# A nanobody on the helical face of an OmpR/PhoB-type protein

The surface covered by this nanobody was mostly helical, with an exposed tryptophan, a patch of nonpolar side chains, several charged residues and a loop along one edge. It belonged to an OmpR/PhoB-type domain-containing protein from Micromonosporaceae. All structures and outcomes here were computed predictions, and none was tested by experiment.

Target sequence: MAQDELSILLLGPVRACRGDTLLYLGTPRQREVLAVLAMRSGMVMSVAQIVEAIWVGRRPDSVENMVHTYIGRLRRALEPPGHRPALARVLRSTRPGYTLDIPADAVDTIRFEQDVRGARAARSQADLPRSLYLFQRGLTRWSGRALHEATGPLAEAERIRLAELRQDVLEEMTGVRLLLGDIENVVAELRWMLAEHPMRERLWELLLIALGQTSRRAEALTAFQDARTTLADRLGVEPGHRLQDLHRRLLRSEPVTVWPWWERRVPV

Starting nanobody: QLQLVESGGGLVQAGGSLRLSCTASGSTYNMGWFRQGPGKEREFVAVISRDGSFTYYVDSVKGRFTISRDNAKNTLYLQMNSLKSEDTAVYYCVASLGGLWGEKYWGKGTRVTVSS

Predicted complex (target, then binder):
């Protein structure tokens, strides 16, 4: 049974495996139908809901028949060898549509989110090595752009959500790495991230902390000026309160440390 | 999928100069250089953003090395001046595709040897 377990991979190209065996899922549209069902694993999806999730604007006149055809082809890939379609156990006909009837954690997005929750829990318990391990394990589940080749509105919304979560994980993991003393590798990684996302103040904050903890105070002060210039040029704003506080501490040669930014600030 | 091919490495005397090139098989976001000296771990050297508006250099090369790119040719450059024996390393071209920070694509490297 464990060797026959189905997994659905959405953190990259849409794929399915039974054990270690990659399953042939057909065309991008067929794979997208599977992705929609996997994002709603265990729920009934009507043909109309599947169409709405995949097609924007004008749709083929035969789109409902195309969905039925795709389901039939997906069943041949996903059901155990030799099954009959009327007795499908994985991709079930459930009035008024279809249900992907698999464990929720057979979908890699759920596994990723479980790792993130576990990493955050371990961090709150000060088990930093375990927190780092779980963040890293979550990130290894990614094999590319989430839901690659899927173009429908549901896939696009999920891709945006997952990308934001992945970015949060990278920043939170970086904070854990600083707390564990992995400073030199973190500086290099932060510079790389900032070249791509120069308007994310959290990355500048982490860089100032890393440089401030390694007797690179002059470099940290230069990095603050780079952040200020970047935010002014691209957004027309001044650095936020936390970045200003780090700058003030660096000017006064006061200690800097990772701030628990992941806790929400309560308005006064 | 993305392929990166470095060139321009070689033997040079201390105080000399070299220019490294790296051609990518397609469009990229960040591009940069890492290096690995004899018996050392791989280290970051420099990075440049897609539009060239953001650059950063490790302190040991600031003022001596200049990173640049030509997006029309999908080519990254590293101008290395005032070379020192500690710059001896295999230099790797690195690139990322936007939205996937942890996924870096690496060239096979080009060897730079600085003789004293």
């Amino acid at each position: 049974m464990a060797q026959d377990e189905l997994s659905i991979l959405l953190l990259g190209p849409v794929r399915a495996c039974r054990g270690d065996t990659l399953l042939y899922l057909g065309t991008p549209r067929q794979r997208e139908v599977l992705a929609v069902l996997a994002m709603r694993s265990g729920m009934v999806m009507s043909v109309a809901q599947i169409v709405e999730a995949i097609w924007v604007g004008r749709r083929p006149d035969s789109v409902e028949n195309m969905v039925h055809t795709y389901i039939g082809r997906l069943r041949r890939a996903l059901e155990p060898p030799g099954h009959r379609p009327a007795l499908a156990r994985v991709l079930r006909s459930t009035r008024p549509g279809y249900t992907l009837d698999i464990p929720a954690d057979a979908v890699d997005t759920i596994r990723f989110e479980q790792d993130v929750r576990g990493a955050r829990a371990a961090r709150s318990q000060a088990d930093l090595p375990r927190s780092l391990y779980l963040f890293q394990r979550g990130l290894t589940r990614w094999s590319g752009r989430a839901l690659h080749e899927a173009t429908g509105p549901l896939a696009e919304a999920e891709r945006i959500r997952l990308a934001e979560l992945r970015q949060d994980v990278l920043e939170e993991m970086t904070g854990v790495r600083l707390l564990l003393g992995d400073i030199e590798n973190v500086v290099a990684e932060l510079r790389w991230m900032l070249a791509e996302h120069p308007m994310r103040e959290r990355l500048w904050e982490l860089l100032l902390i890393a440089l401030g903890q390694t007797s690179r105070r002059a470099e940290a002060l230069t990095a603050f000026q780079d952040a200020r210039t970047t935010l002014a040029d691209r957004l027309g704003v001044e650095p936020g309160h936390r970045l200003q506080d780090l700058h003030r501490r660096l000017l006064r040669s006061e200690p800097v440390t990772v701030w628990p930014w992941w806790e929400r600030r309560v308005p006064v | 999928q993305l392929q990166l091919v470095e060139s321009g490495g070689g033997l040079v005397q201390a105080g000399g100069s070299l220019r490294l090139s790296c051609t990518a098989s397609g469009s990229t976001y960040n591009m940069g250089w890492f290096r690995q000296g004899p018996g050392k771990e791989r280290e970051f050297v420099a990075v440049i953003s897609r539009d060239g508006s953001f650059t950063y250099y490790v302190d040991s090369v600031k003022g001596r090395f200049t990173i640049s790119r030509d997006n029309a040719k999908n080519t990254l450059y590293l101008q290395m001046n005032s070379l020192k024996s500690e710059d001896t390393a295999v230099y790797y071209c690195v690139a990322s595709l936007g939205g996937l920070w942890g996924e870096k694509y690496w060239g096979k490297g080009t060897r730079v040897t600085v003789s004293s």

Residues were numbered sequentially along each chain, not by an antibody scheme. Each design was built on the running best, initially the starting nanobody, and compared with it.

## The charged patch around target Arg191

With tyrosine 56 to aspartate introduced, the predicted affinity of the binder for the target rose. Binder Tyr56 had rested against target Arg191 and hydrogen-bonded to target Glu219. Asp56 gave up that bond but stayed against the arginine and formed a salt bridge with it. The pairing of opposite charges probably outweighed the cost of lying near another negative group, target Asp226. This design became the running best.

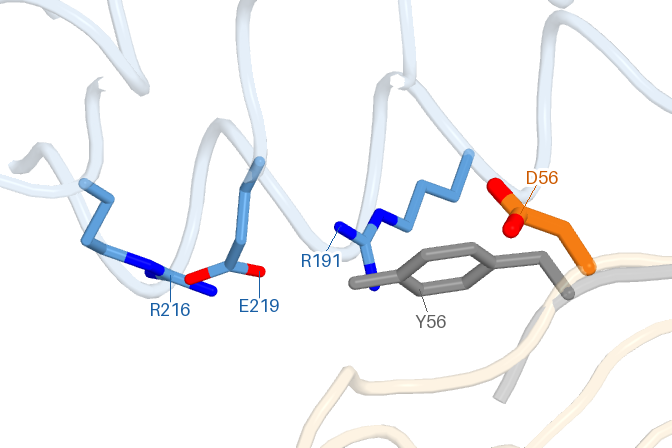
Tyrosine 56 to aspartate, with the old side chain in gray, the new one in orange, and target Arg191, Arg216 and Glu219 in blue. Only one of the repeated predictions is pictured each time, with dashes for its possible hydrogen bonds; the text counts only contacts that most of the models share.

## The helices bearing target Leu139 and Leu170

For glycine 98 to asparagine together with tryptophan 101 to tyrosine, modelled affinity improved over the running best. Binder Trp101 had touched target Gly144 and made a backbone hydrogen bond to target Arg166. Tyr101 settled against target Leu139, Leu170 and Met173, a nonpolar cluster suited to an aromatic ring. Binder position 98 stayed peripheral, grazing target Glu196 before and the target loop around Gly144 afterward. The tyrosine's packing offered a plausible explanation, but neither substitution was tried alone. Both were carried forward.

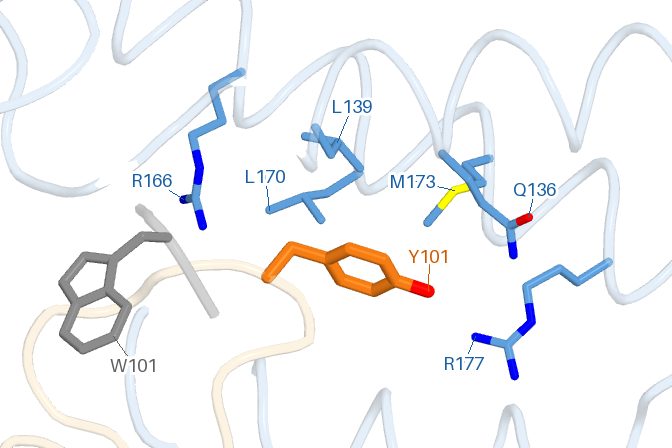
Tryptophan 101 to tyrosine, with the old binder laid onto the new pose, near target Leu139, Arg166, Leu170 and Met173.

## The patch around target Ala195

Changing phenylalanine 54 to tyrosine was predicted to improve recognition of the target. Both binder rings lay against target Leu194, Ala195, Pro198 and Trp204. The added hydroxyl made no identified hydrogen bond, so the contacts did not explain the gain. Tyr54 joined the running best.

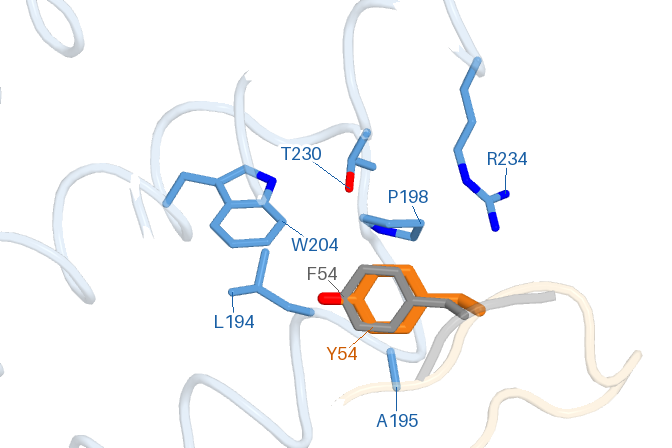
Phenylalanine 54 to tyrosine beside target Leu194, Ala195, Pro198 and Trp204.

With tyrosine 54 to glutamine in place, computed affinity fell sharply. Binder Gln54 still met target Ala195 and Pro198 and reached Arg234, but it lost Leu194 and Trp204. A flexible polar side chain probably covered this nonpolar patch much less well than a broad ring. Tyr54 stayed.

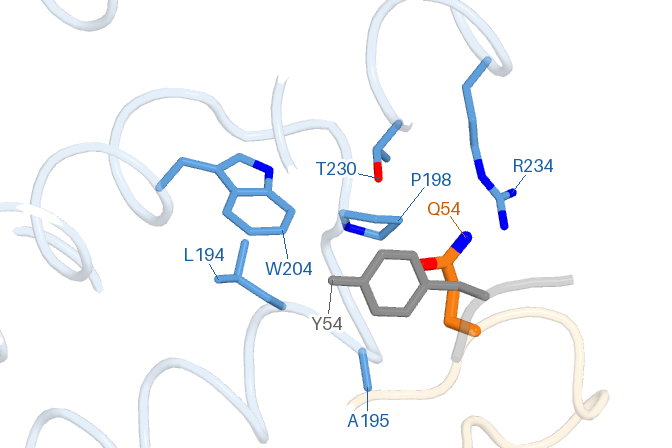
Tyrosine 54 to glutamine near target Leu194, Ala195, Pro198, Trp204 and Arg234.

For tyrosine 54 to arginine, predicted affinity diminished versus the running best. Binder Arg54 remained against target Pro198, formed a salt bridge with target Asp226, and hydrogen-bonded to the target's Thr230 and Leu194 backbone. However, the ring's contacts with Ala195 and Trp204 disappeared, and binder Lys62 lost its own salt bridge to Asp226. The new polar bonds apparently did not repay those losses, and the substitution was dropped.

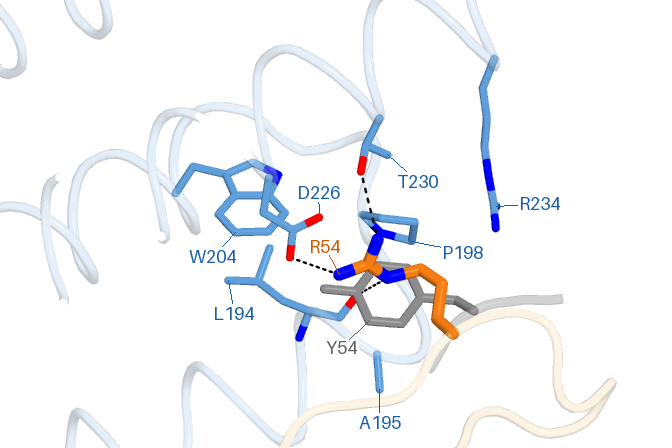
Tyrosine 54 to arginine among target Leu194, Pro198, Asp226 and Thr230.

When serine 49 to valine was combined with tyrosine 54 to isoleucine, recognition was expected to deteriorate greatly. Binder Ser49 had only brushed target Ala195, part of the patch that Tyr54 covered. The new complex could not be modelled reliably, so its contacts were unknown, as was each substitution's share of the loss. Neither was kept.

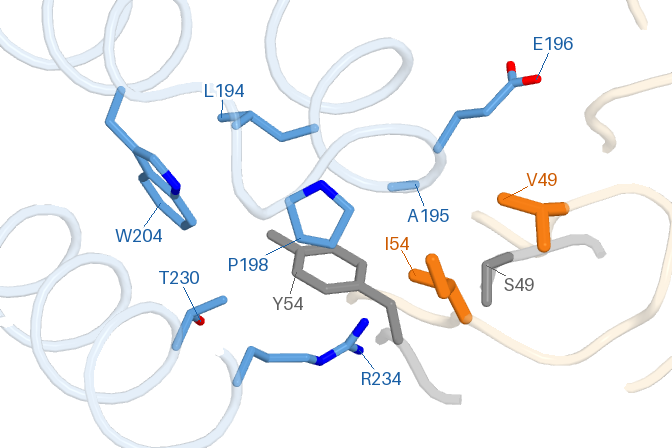
Serine 49 to valine and tyrosine 54 to isoleucine, shown with target Leu194, Ala195, Pro198 and Trp204.

With tyrosine 54 to methionine introduced, modelled affinity fell. Like glutamine, binder Met54 contacted target Ala195, Pro198 and Arg234 while missing Leu194 and Trp204. Its nonpolar character may have made the loss smaller than with glutamine, but covering the whole patch seemed to need a ring. The running best stood.

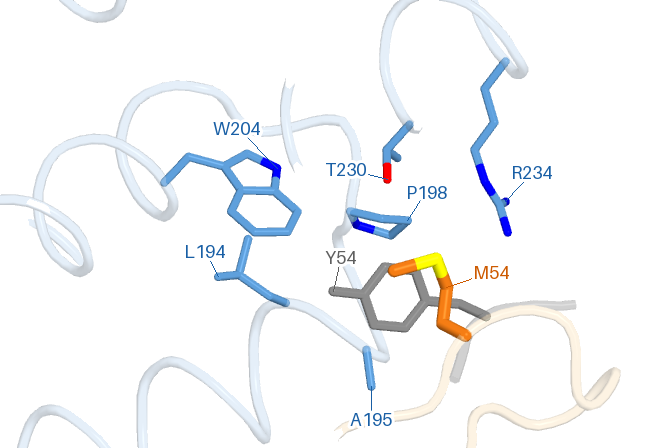
Tyrosine 54 to methionine beside target Leu194, Ala195, Pro198, Trp204 and Arg234.

Serine 49 to aspartate left predicted affinity far below that of the running best. Where binder Ser49 had scarcely reached target Ala195, Asp49 pressed against it. An alanine side chain offers a carboxylate nothing in return for the water it sheds, so the closer contact probably carried a penalty. Ser49 was retained.

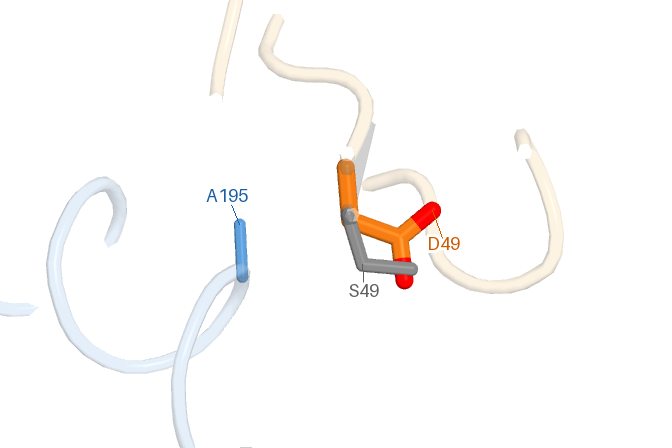
Serine 49 to aspartate next to target Ala195.

## Target Trp192 and the surrounding surface

Making both serine 96 to tyrosine and lysine 104 to leucine was predicted to weaken recognition severely. Binder Ser96 had lightly touched target Trp192, while Lys104 had lain against that ring and formed a salt bridge with target Glu189. No dependable binding arrangement emerged for the new design. Leucine could not supply the charge, and tyrosine may have crowded the tryptophan, but these possibilities were not separated. Both substitutions were discarded.

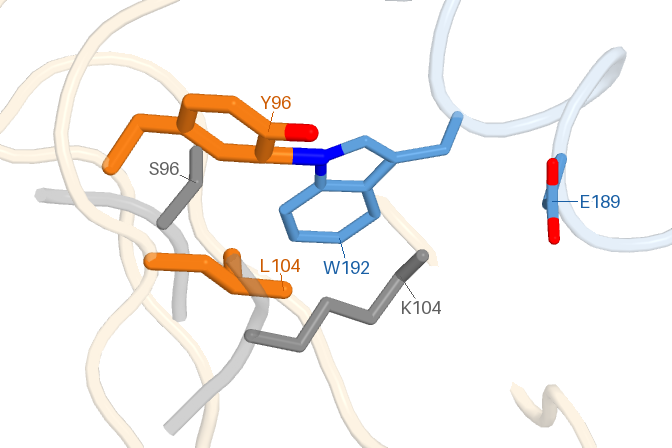
Serine 96 to tyrosine and lysine 104 to leucine, shown with target Glu189 and Trp192.

With glycine 99 to serine, computed affinity declined. The backbone of binder Gly99 had hydrogen-bonded to target Arg166, whereas Ser99 only skimmed target Glu196 and His197. Glycine allows backbone shapes that other residues disfavor, so adding a side chain may have shifted the loop. Gly99 remained.

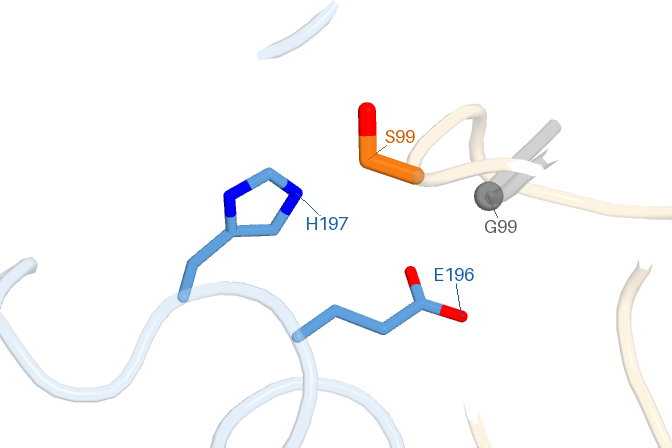
Glycine 99 to serine, with the old binder laid onto the new pose, near target Glu196 and His197.

For aspartate 56 to asparagine plus valine 94 to leucine, modelled affinity diminished greatly versus the running best. Binder Asn56 held target Arg191 by a hydrogen bond in place of the salt bridge, and Leu94 contacted target Trp192 as valine had. Elsewhere, binder Gly99 lost its bond to target Arg166, and binder Leu100 exchanged target Trp142 and Ser143 for Met193. The missing charge, the extra bulk or both could have been responsible. Neither substitution went forward.

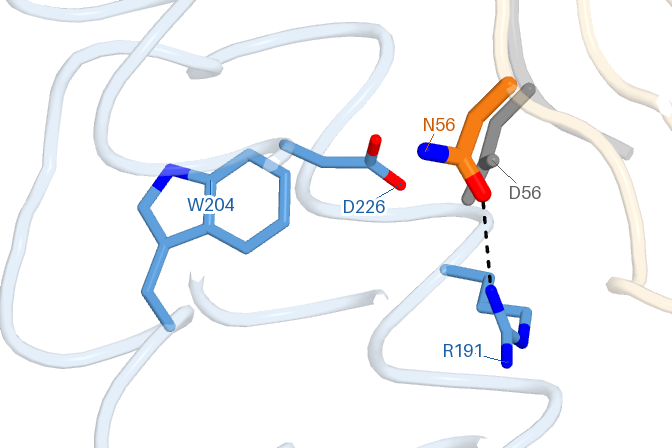
Aspartate 56 to asparagine near target Arg191, Trp204 and Asp226.

When valine 94 to tyrosine accompanied tyrosine 101 to threonine, recognition was expected to deteriorate markedly. Binder Val94 had sat against target Trp192. Tyr101 had covered target Leu139, Leu170 and Met173 and, in the running best, also hydrogen-bonded to target Gln136. The new binder's placement was too uncertain to assign contacts. A large ring at 94 may not have fitted, and threonine was probably too short to replace the ring at 101. The pair was set aside.

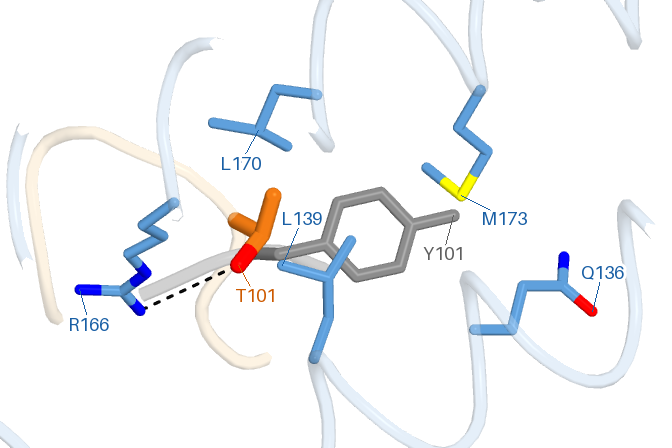
Tyrosine 101 to threonine, shown with target Gln136, Leu139, Leu170 and Met173.

With tyrosine 54 to phenylalanine and glycine 99 to phenylalanine introduced, predicted affinity fell. Binder Phe54 kept the same nonpolar partners as tyrosine, while Phe99 preserved the backbone bond to target Arg166 and also leaned against that residue. These contacts did not explain the decline. It agreed with the earlier preference for tyrosine at 54, leaving the effect of Phe99 uncertain. The running best was unchanged.

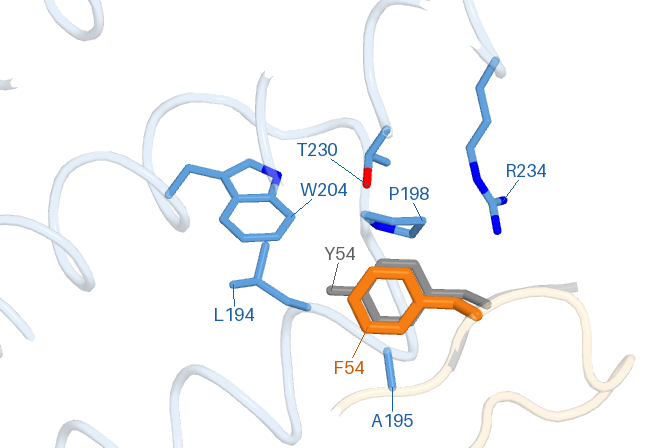
Tyrosine 54 to phenylalanine beside target Leu194, Ala195, Pro198 and Trp204.

For lysine 104 to arginine, computed affinity diminished relative to the running best. Binder Arg104 preserved both the salt bridge with target Glu189 and the contact with target Trp192. Farther away, binder Gly99 lost its bond to target Arg166, which binder Leu100 now touched. The broader charged group may have disturbed the loop, although its own contacts gave no reason for the loss. Lys104 was kept.

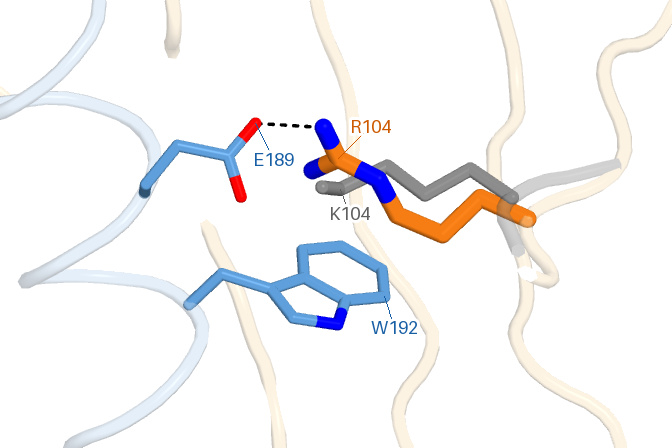
Lysine 104 to arginine beside target Glu189 and Trp192.

## The whole interface

The best design overall carried tyrosine 56 to aspartate, glycine 98 to asparagine, tryptophan 101 to tyrosine and phenylalanine 54 to tyrosine. It was predicted to bind far better than the starting nanobody, and its interface was modelled with confidence.

Final sequence: QLQLVESGGGLVQAGGSLRLSCTASGSTYNMGWFRQGPGKEREFVAVISRDGSYTDYVDSVKGRFTISRDNAKNTLYLQMNSLKSEDTAVYYCVASLNGLYGEKYWGKGTRVTVSS

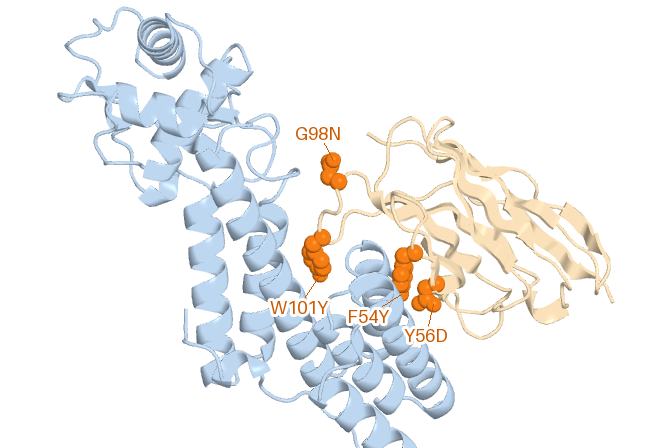
The final complex, with the target in pale blue, the binder in pale orange and the side chains that differ from the start as orange spheres.

The predictions favored a binder that surrounded target Trp192, here with Asn30, Phe34, Val47, Val94 and Lys104, and placed rings on two further nonpolar patches. Tyrosine was the best residue tried at binder position 54, facing target Leu194, Ala195, Pro198 and Trp204. Binder Tyr101 suited target Leu139, Leu170 and Met173, although its benefit was seen only together with Asn98. The favored charge pairs were binder Asp56 with target Arg191 and binder Lys104 with target Glu189.

Within the binder, the predictions argued against nonaromatic residues at 54, aspartate at 49, serine in place of Gly99 and even the conservative arginine at 104. Added bulk at 94 or 96 also looked risky, though it was tried only in pairs of substitutions. Overall, they favored rings over the target's nonpolar patches, charges opposite complementary partners, and small side chains at binder positions 49, 94, 96 and 99.